# Design review: a nanobody against a HIT domain-containing protein

Target, HIT domain-containing protein: MCLSERSDSDAFGIRIYSSKNVDAVLQRADIQRGYTLVIWRGRHVNEPFELTDAEYSEYWRDVLKVAKTLAGYYRPLKMNYETLGNSLPHLHTHLVPRYVEDPAPGRPFPLLPQSGSEPKISDDQLQADANALQQAFRELQ

Starting nanobody, numbered sequentially along the chain: QVQLVESGGGLVQVGGSLRLSCVVSGSVKGLLYIGWYRQAPGKRREMVADIFLLDFTNYAGSVKGRFTISRDNAKKTSYLQMNNVKPEDTGVYYCRLAGQGDYWGQGTQVTVSS

Co-folded model of the target and the binder:
Amino acid sequence: MCLSERSDSDAFGIRIYSSKNVDAVLQRADIQRGYTLVIWRGRHVNEPFELTDAEYSEYWRDVLKVAKTLAGYYRPLKMNYETLGNSLPHLHTHLVPRYVEDPAPGRPFPLLPQSGSEPKISDDQLQADANALQQAFRELQ
Amino acid sequence: QVQLVESGGGLVQVGGSLRLSCVVSGSVKGLLYIGWYRQAPGKRREMVADIFLLDFTNYAGSVKGRFTISRDNAKKTSYLQMNNVKPEDTGVYYCRLAGQGDYWGQGTQVTVSS
Repeated sequence: MCLSERSDSDAFGIRIYSSKNVDAVLQRADIQRGYTLVIWRGRHVNEPFELTDAEYSEYWRDVLKVAKTLAGYYRPLKMNYETLGNSLPHLHTHLVPRYVEDPAPGRPFPLLPQSGSEPKISDDQLQADANALQQAFRELQ
Repeated sequence: QVQLVESGGGLVQVGGSLRLSCVVSGSVKGLLYIGWYRQAPGKRREMVADIFLLDFTNYAGSVKGRFTISRDNAKKTSYLQMNNVKPEDTGVYYCRLAGQGDYWGQGTQVTVSS
């Protein structure tokens, strides 16, 4: 299997973790620092209830592994876990670190990009975060 | 305004090959998710192949090994290479752009003659 031939980065994100069941992709959409998609890599699945028991266990184990690593790096008040799917027809979970400086930290994170907003993180900082997270995952193996 | 235009459909003999194209125009940053779907008469539209984030691809079991999806983000174009076609591949083929809105093309007819 030639997984080394797949790109680790594109216009939308940087892959920070990969298992047989998921890719975790740190998002370039400057909505929230640390915003990451965990994407199911198995057969095409839209709804989480379409997973078998074994697939379900492996998916959520990977989601939580990524979330724990993000939490260790970003030190947020809380992680949010949002499994939605209204706009991308493939199973994924949004992992969103929540910070004390968020405008409404007690409310759900809206996942709405705002046109014209100033970036919350520079491209250099995003790449540095990606590098650090990639290393953190390697050290867990 | 985002538009998707499929092309390359037509009549093809059993065992033959055909290449479909989907050109995306309008204000999109690239092709986050592109899917190819098909609909035979009297049947529901079904996913045939898709490609998204970091070139991850999926195929319906009925086409795996015979069809190949690809995309060129610079040209905002997706391709569906259909090899060793079968009569059951007959139908209207649609492309779908998702993740930056949800858009469908008008479809291109593929007819496999036996």

Every structure described here, and every gain, loss or lack of change, was computed rather than measured.

## Trial 1: N58H

The binder's N58, in CDR2, only grazed the target's G42, H44 and H90. N58H was expected to leave binding about as it was, so the starting design remained the current lead. The histidine rested against target H44 and H90 and hydrogen-bonded to H90, but binder A98 lost its contact with target P89. The gain and loss may have offset each other.

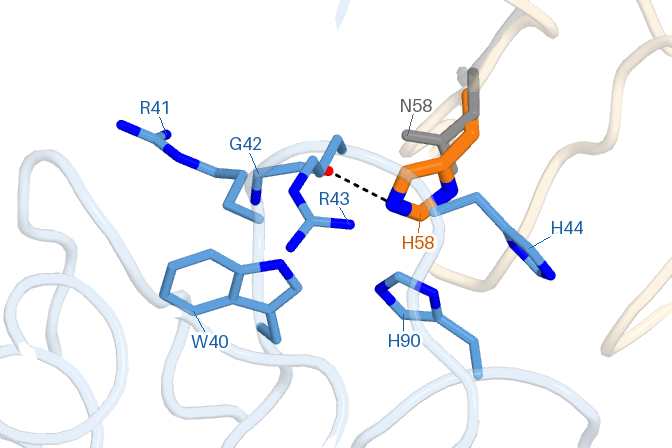
N58H near target R41, G42, H44 and H90, with the old side chain gray, the new one orange and target residues blue. Throughout, dashed lines are the polar contacts of just the one model drawn; the text follows the consensus of the predictions, so the two can differ.

## Trial 2: L54F

The binder's L54, also in CDR2, lay against target D8, S9, D10, R15 and V25, and its backbone hydrogen-bonded to D10. L54F weakened predicted affinity and was dropped. The variant could not be placed reliably, though one possibility is that the ring was too bulky for this site.

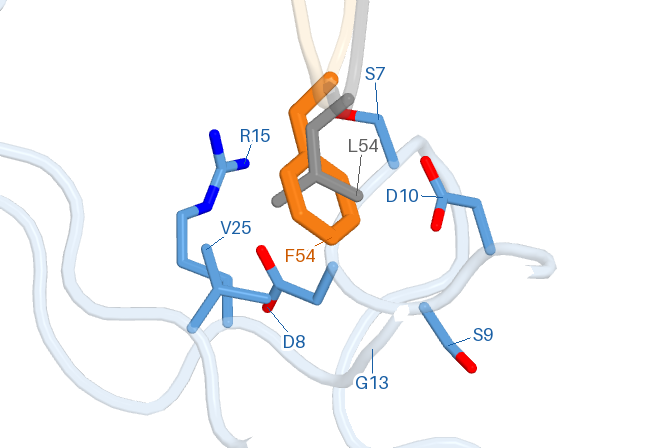
L54F beside target D8, S9, D10, R15 and V25.

## Trial 3: F52H+N58F

In CDR2, F52 leaned on target I39, while N58 brushed target G42, H44 and H90. What the pair did was reduce computed binding, and neither mutation was kept. No dependable pose emerged. A polar histidine may have been a poor partner for the nonpolar I39, but the two mutations' effects could not be separated.

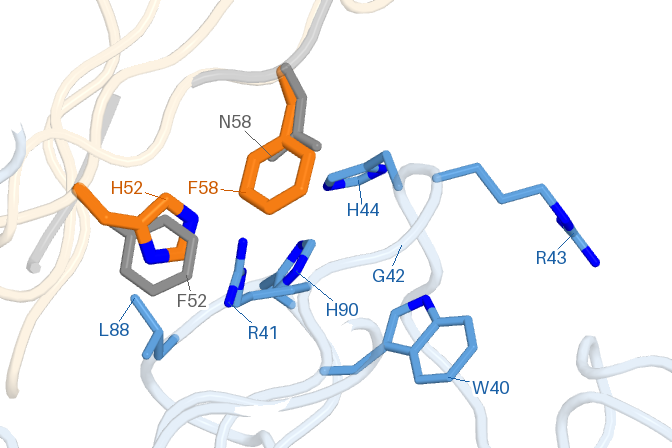
F52H+N58F laid onto the earlier design's pose, near target R41, H44, L88 and H90.

## Trial 4: F56L

The ring of F56, in CDR2, sat against target R41 and H90. F56L was expected to improve binding, and the variant became the current lead. The leucine touched target D23 and I39 instead, and binder A98 came away from target P89. A smaller, more flexible hydrophobic side chain probably fitted better against the target's strands.

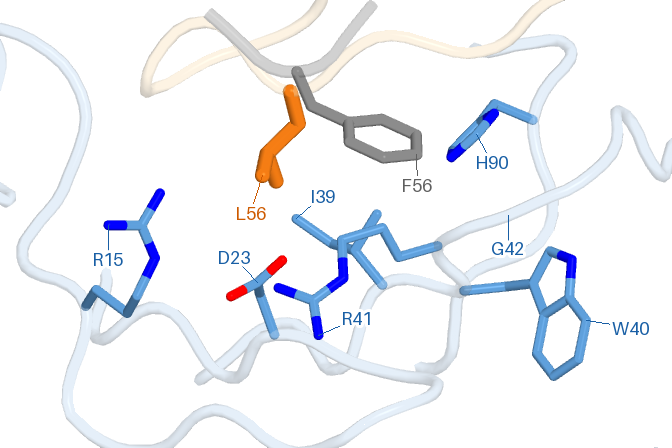
F56L among target D23, I39, R41 and H90.

## Trial 5: Y33L+L54F

Y33, in CDR1, covered the target's loop residues L88 and P89, while binder L54 met target S9, D10, R15 and V25. Predicted affinity fell sharply with this pair, and the current lead stood. There was no trustworthy pose to inspect. Removing a ring at position 33 may have compounded the cost of adding one at 54.

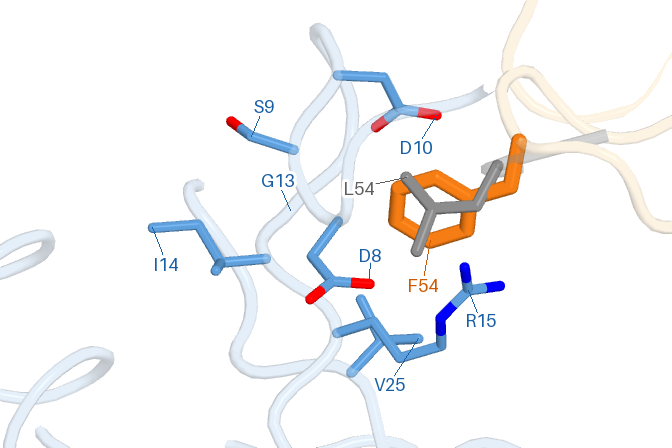
The L54F mutation of this pair, with target S9, D10, R15 and V25.

## Trial 6: Y33R+L56F

Binder Y33 rested on target L88 and P89, and binder L56 on target D23 and I39. The net effect was a large reduction in modelled binding, so the pair was discarded. Its new contacts were uncertain. It put a charge beside a nonpolar loop segment and reversed trial 4, and either could have contributed.

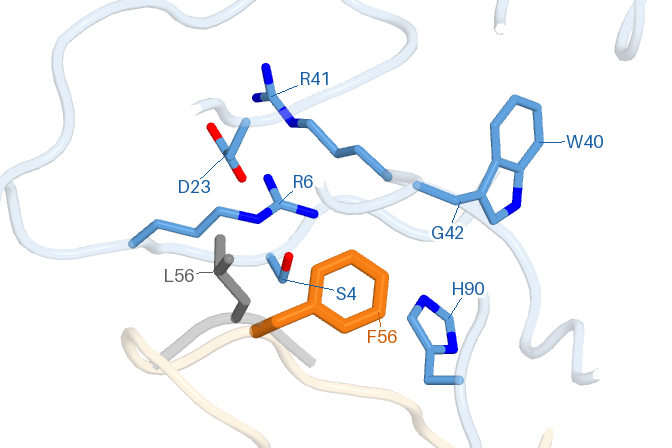
The L56F mutation of this pair, with target D23, R41 and H90.

## Trial 7: N58H

In the current lead, which carried F56L, N58 already touched target H44 and H90 and hydrogen-bonded to H90. This time N58H was expected to improve binding, and it was carried forward.

The histidine kept those interactions, reached target R41 and added a hydrogen bond to the backbone of target W40, although binder L56 lost target I39. An imidazole ring can donate and accept hydrogen bonds while offering a flat packing surface. The contrast with trial 1 suggested that it paid off only once binder F56 no longer occupied the space by R41 and H90.

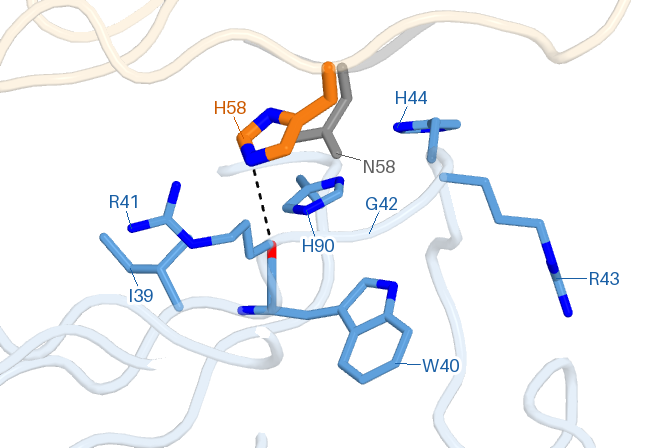
N58H beside target W40, R41, H44 and H90.

## Trial 8: L53A

L53, in CDR2, nestled among target F12, V25 and I39. L53A lowered predicted affinity and was not kept. Alanine reached only F12, probably leaving this hydrophobic patch underfilled.

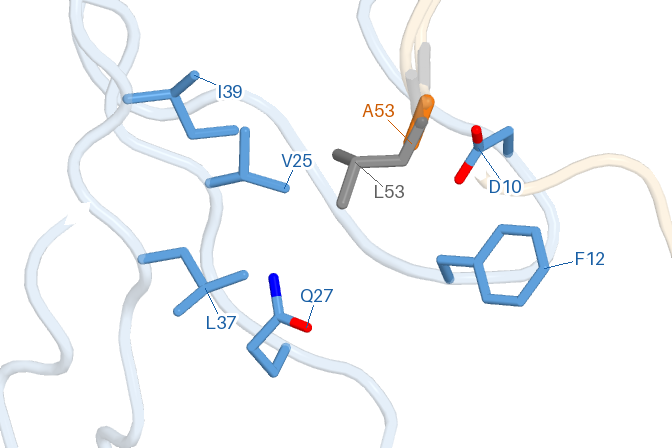
L53A facing target F12, V25 and I39.

## Trial 9: Y33R

In the current lead, Y33 lay against target P89. What Y33R did on its own was greatly reduce computed binding, and it was rejected. The variant had no reliable pose. Aromatic rings pack well against proline, and a flexible, charged arginine was presumably a poor substitute.

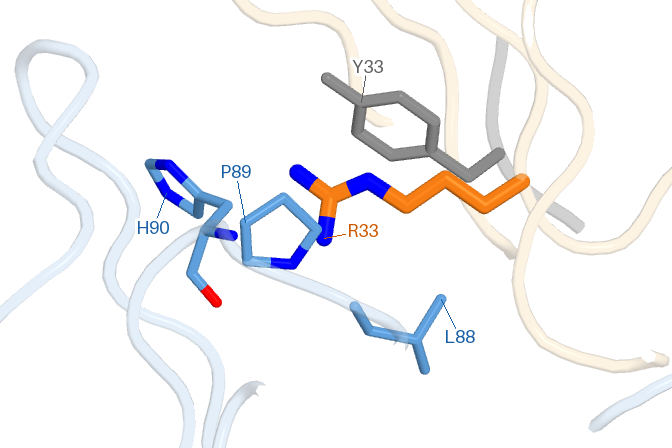
Y33R next to target L88, P89 and H90.

## Trial 10: L31I

L31, in CDR1, made only glancing contact with target F12. L31I was expected to improve binding, and it joined F56L+N58H in the current lead. Isoleucine was just as marginal a partner for F12, so its own contacts did not explain the gain. Binder A98 regained target P89, which hinted that the β-branched side chain acted indirectly, through loop shape.

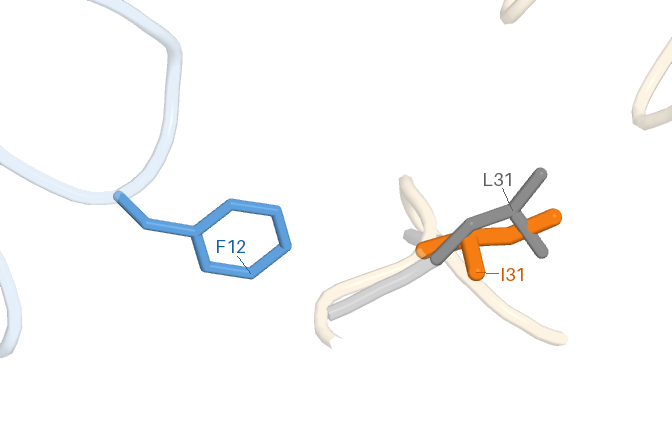
L31I near target F12.

## Trial 11: L32A

L32, in CDR1, spanned target F12 and L88. Predicted affinity was weaker with L32A, so the leucine stayed. Alanine retained F12 but lost L88, apparently being too short to bridge hydrophobic residues on separate target loops.

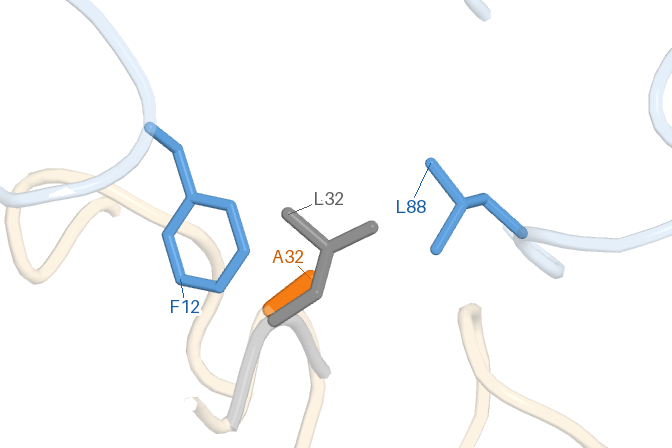
L32A with target F12 and L88.

## Trial 12: Y33L+L56F

Binder Y33 contacted target L88 and P89, and binder L56 touched target D23. Together the mutations cut modelled binding steeply, and both were dropped. The complex could not be modelled with confidence. Leucine lacks tyrosine's broad, flat face, which may have mattered, but the less favored phenylalanine had also returned to position 56.

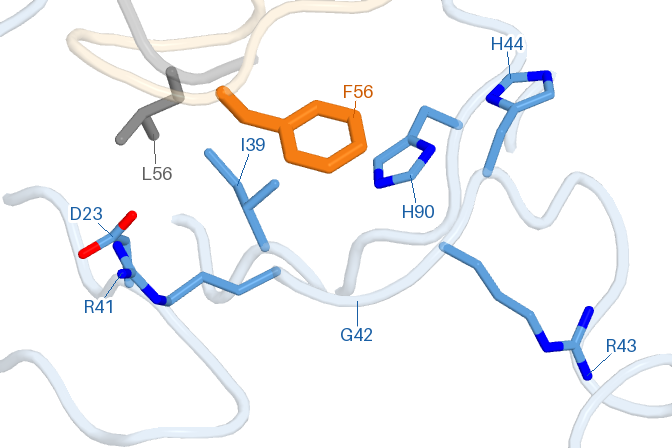
The L56F mutation of this pair, near target D23, I39, R41 and H90.

## Trial 13: L53A

The binder's L53 now sat against target F12 and V25. L53A was again expected to weaken binding, and the current lead was unchanged. As in trial 8, only the F12 contact survived, supporting the idea that this side chain needed enough length to reach V25.

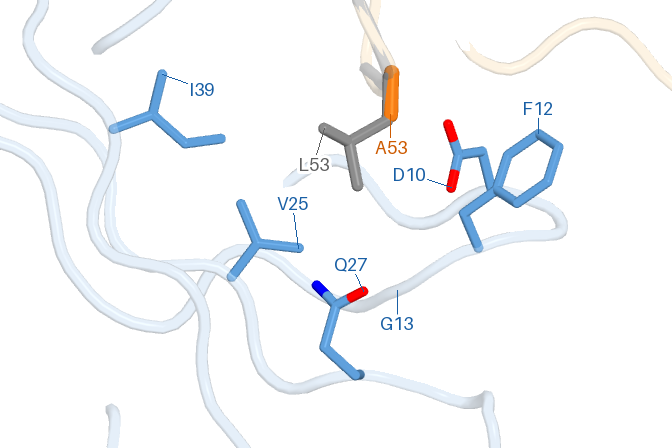
L53A beside target F12, V25, Q27 and I39.

## Trial 14: L54F

Binder L54 fitted against target S9, D10, R15 and V25, with its backbone hydrogen bond to D10 in place. On this background L54F caused a large loss of predicted affinity and was rejected.

The phenylalanine touched the same residues plus target D8, but the hydrogen bond disappeared. Along CDR2, L56 traded target D23 for R41, H58 lost its bond to target W40, and Y59 lost a backbone-to-backbone bond with target H44. Binder Q100 picked up target F12. The larger ring seemed to shift CDR2, costing hydrogen bonds that the added packing could not replace.

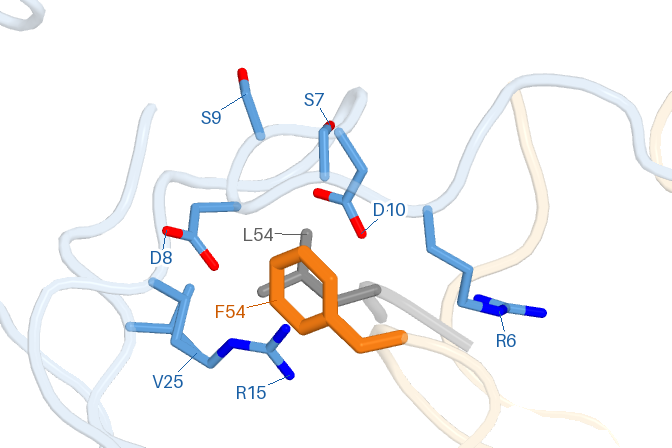
L54F among target D8, S9, D10, R15 and V25.

## Trial 15: Y33L+L54F

Binder Y33 still covered target L88 and P89, and binder L54 held its site by target D10. The upshot was again far weaker computed binding, and the pair was set aside. No credible pose was available. Since L54F alone had been very costly on this background, the result said little about Y33L.

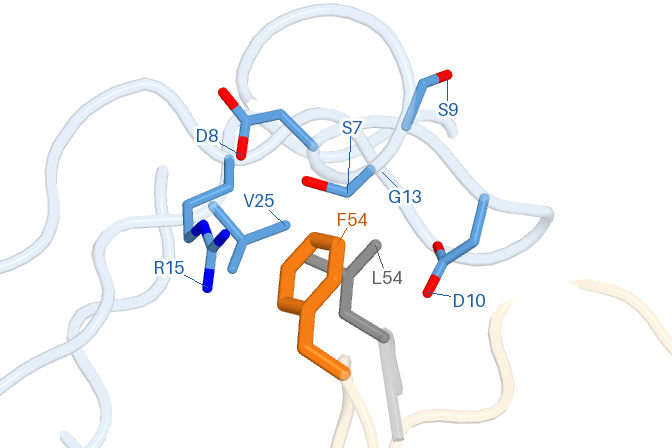
The L54F mutation of this pair, beside target S9, D10, R15 and V25.

## Trial 16: V28P+Y33W

In CDR1, V28 had no consistent contact with the target, while Y33 lay on target L88 and P89. V28P+Y33W was expected to improve binding, and both mutations entered the current lead.

Tryptophan kept L88 and P89, and binder P28 made no lasting contact. In CDR3, R96 and A98 both lost target P89. The broader indole may have covered the target loop more fully, and proline may have stiffened CDR1, but neither mutation was tested alone.

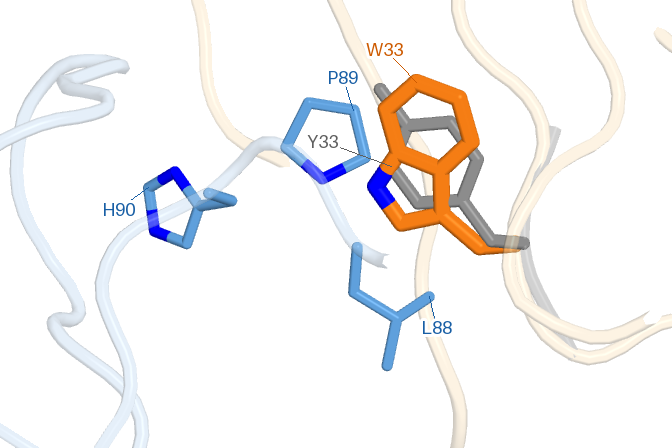
The Y33W mutation of this pair, with target L88, P89 and H90.

## Trial 17: L32A

Binder L32, now next to W33, still bridged target F12 and L88. L32A weakened predicted affinity and was not adopted. Alanine again touched only F12, suggesting that the neighboring tryptophan could not make up for the lost L88 contact.

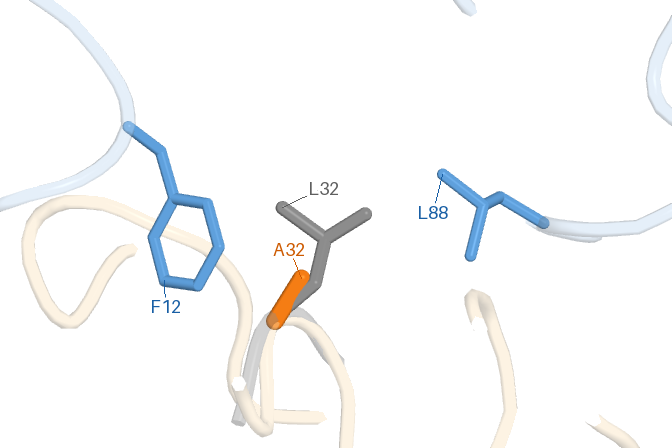
L32A near target F12 and L88.

## What this target wants from a binder

The best design carried V28P+L31I+Y33W+F56L+N58H. It was predicted to bind far better than the starting nanobody, and its interface was modelled with confidence.

Final sequence: QVQLVESGGGLVQVGGSLRLSCVVSGSPKGILWIGWYRQAPGKRREMVADIFLLDLTHYAGSVKGRFTISRDNAKKTSYLQMNNVKPEDTGVYYCRLAGQGDYWGQGTQVTVSS

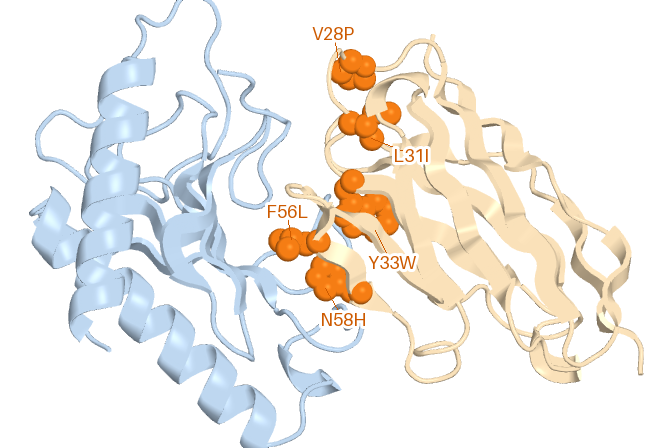
The whole final complex, with the target pale blue, the binder pale orange and the side chains that differ from the start as orange spheres.

The predictions favored hydrophobic cover over the target's F12, V25, I39, L88 and P89. On the binder, that meant leucine at 32 to bridge target F12 and L88, leucine at 53 to reach target V25, and an aromatic ring at 33, with tryptophan doing best when paired with P28. Binder F52 lay on target I39 and L88, and isoleucine was preferred at 31, possibly for indirect reasons.

Around that patch, they favored side chains compatible with CDR2's hydrogen bonds: leucine at 54, whose backbone bonded to target D10, and leucine at 56 together with histidine at 58, which bonded to target W40 and H90. Binder D50 and Y59 also hydrogen-bonded to target H44, binder G99 bonded to the backbone of target S87, and framework M47 touched target H44 and P89, although none of these positions was varied.

The predictions argued against alanine at 32 or 53, arginine at 33, and phenylalanine at 54 or 56. Y33L, F52H and N58F appeared only in losing combinations, so the case against each was less direct.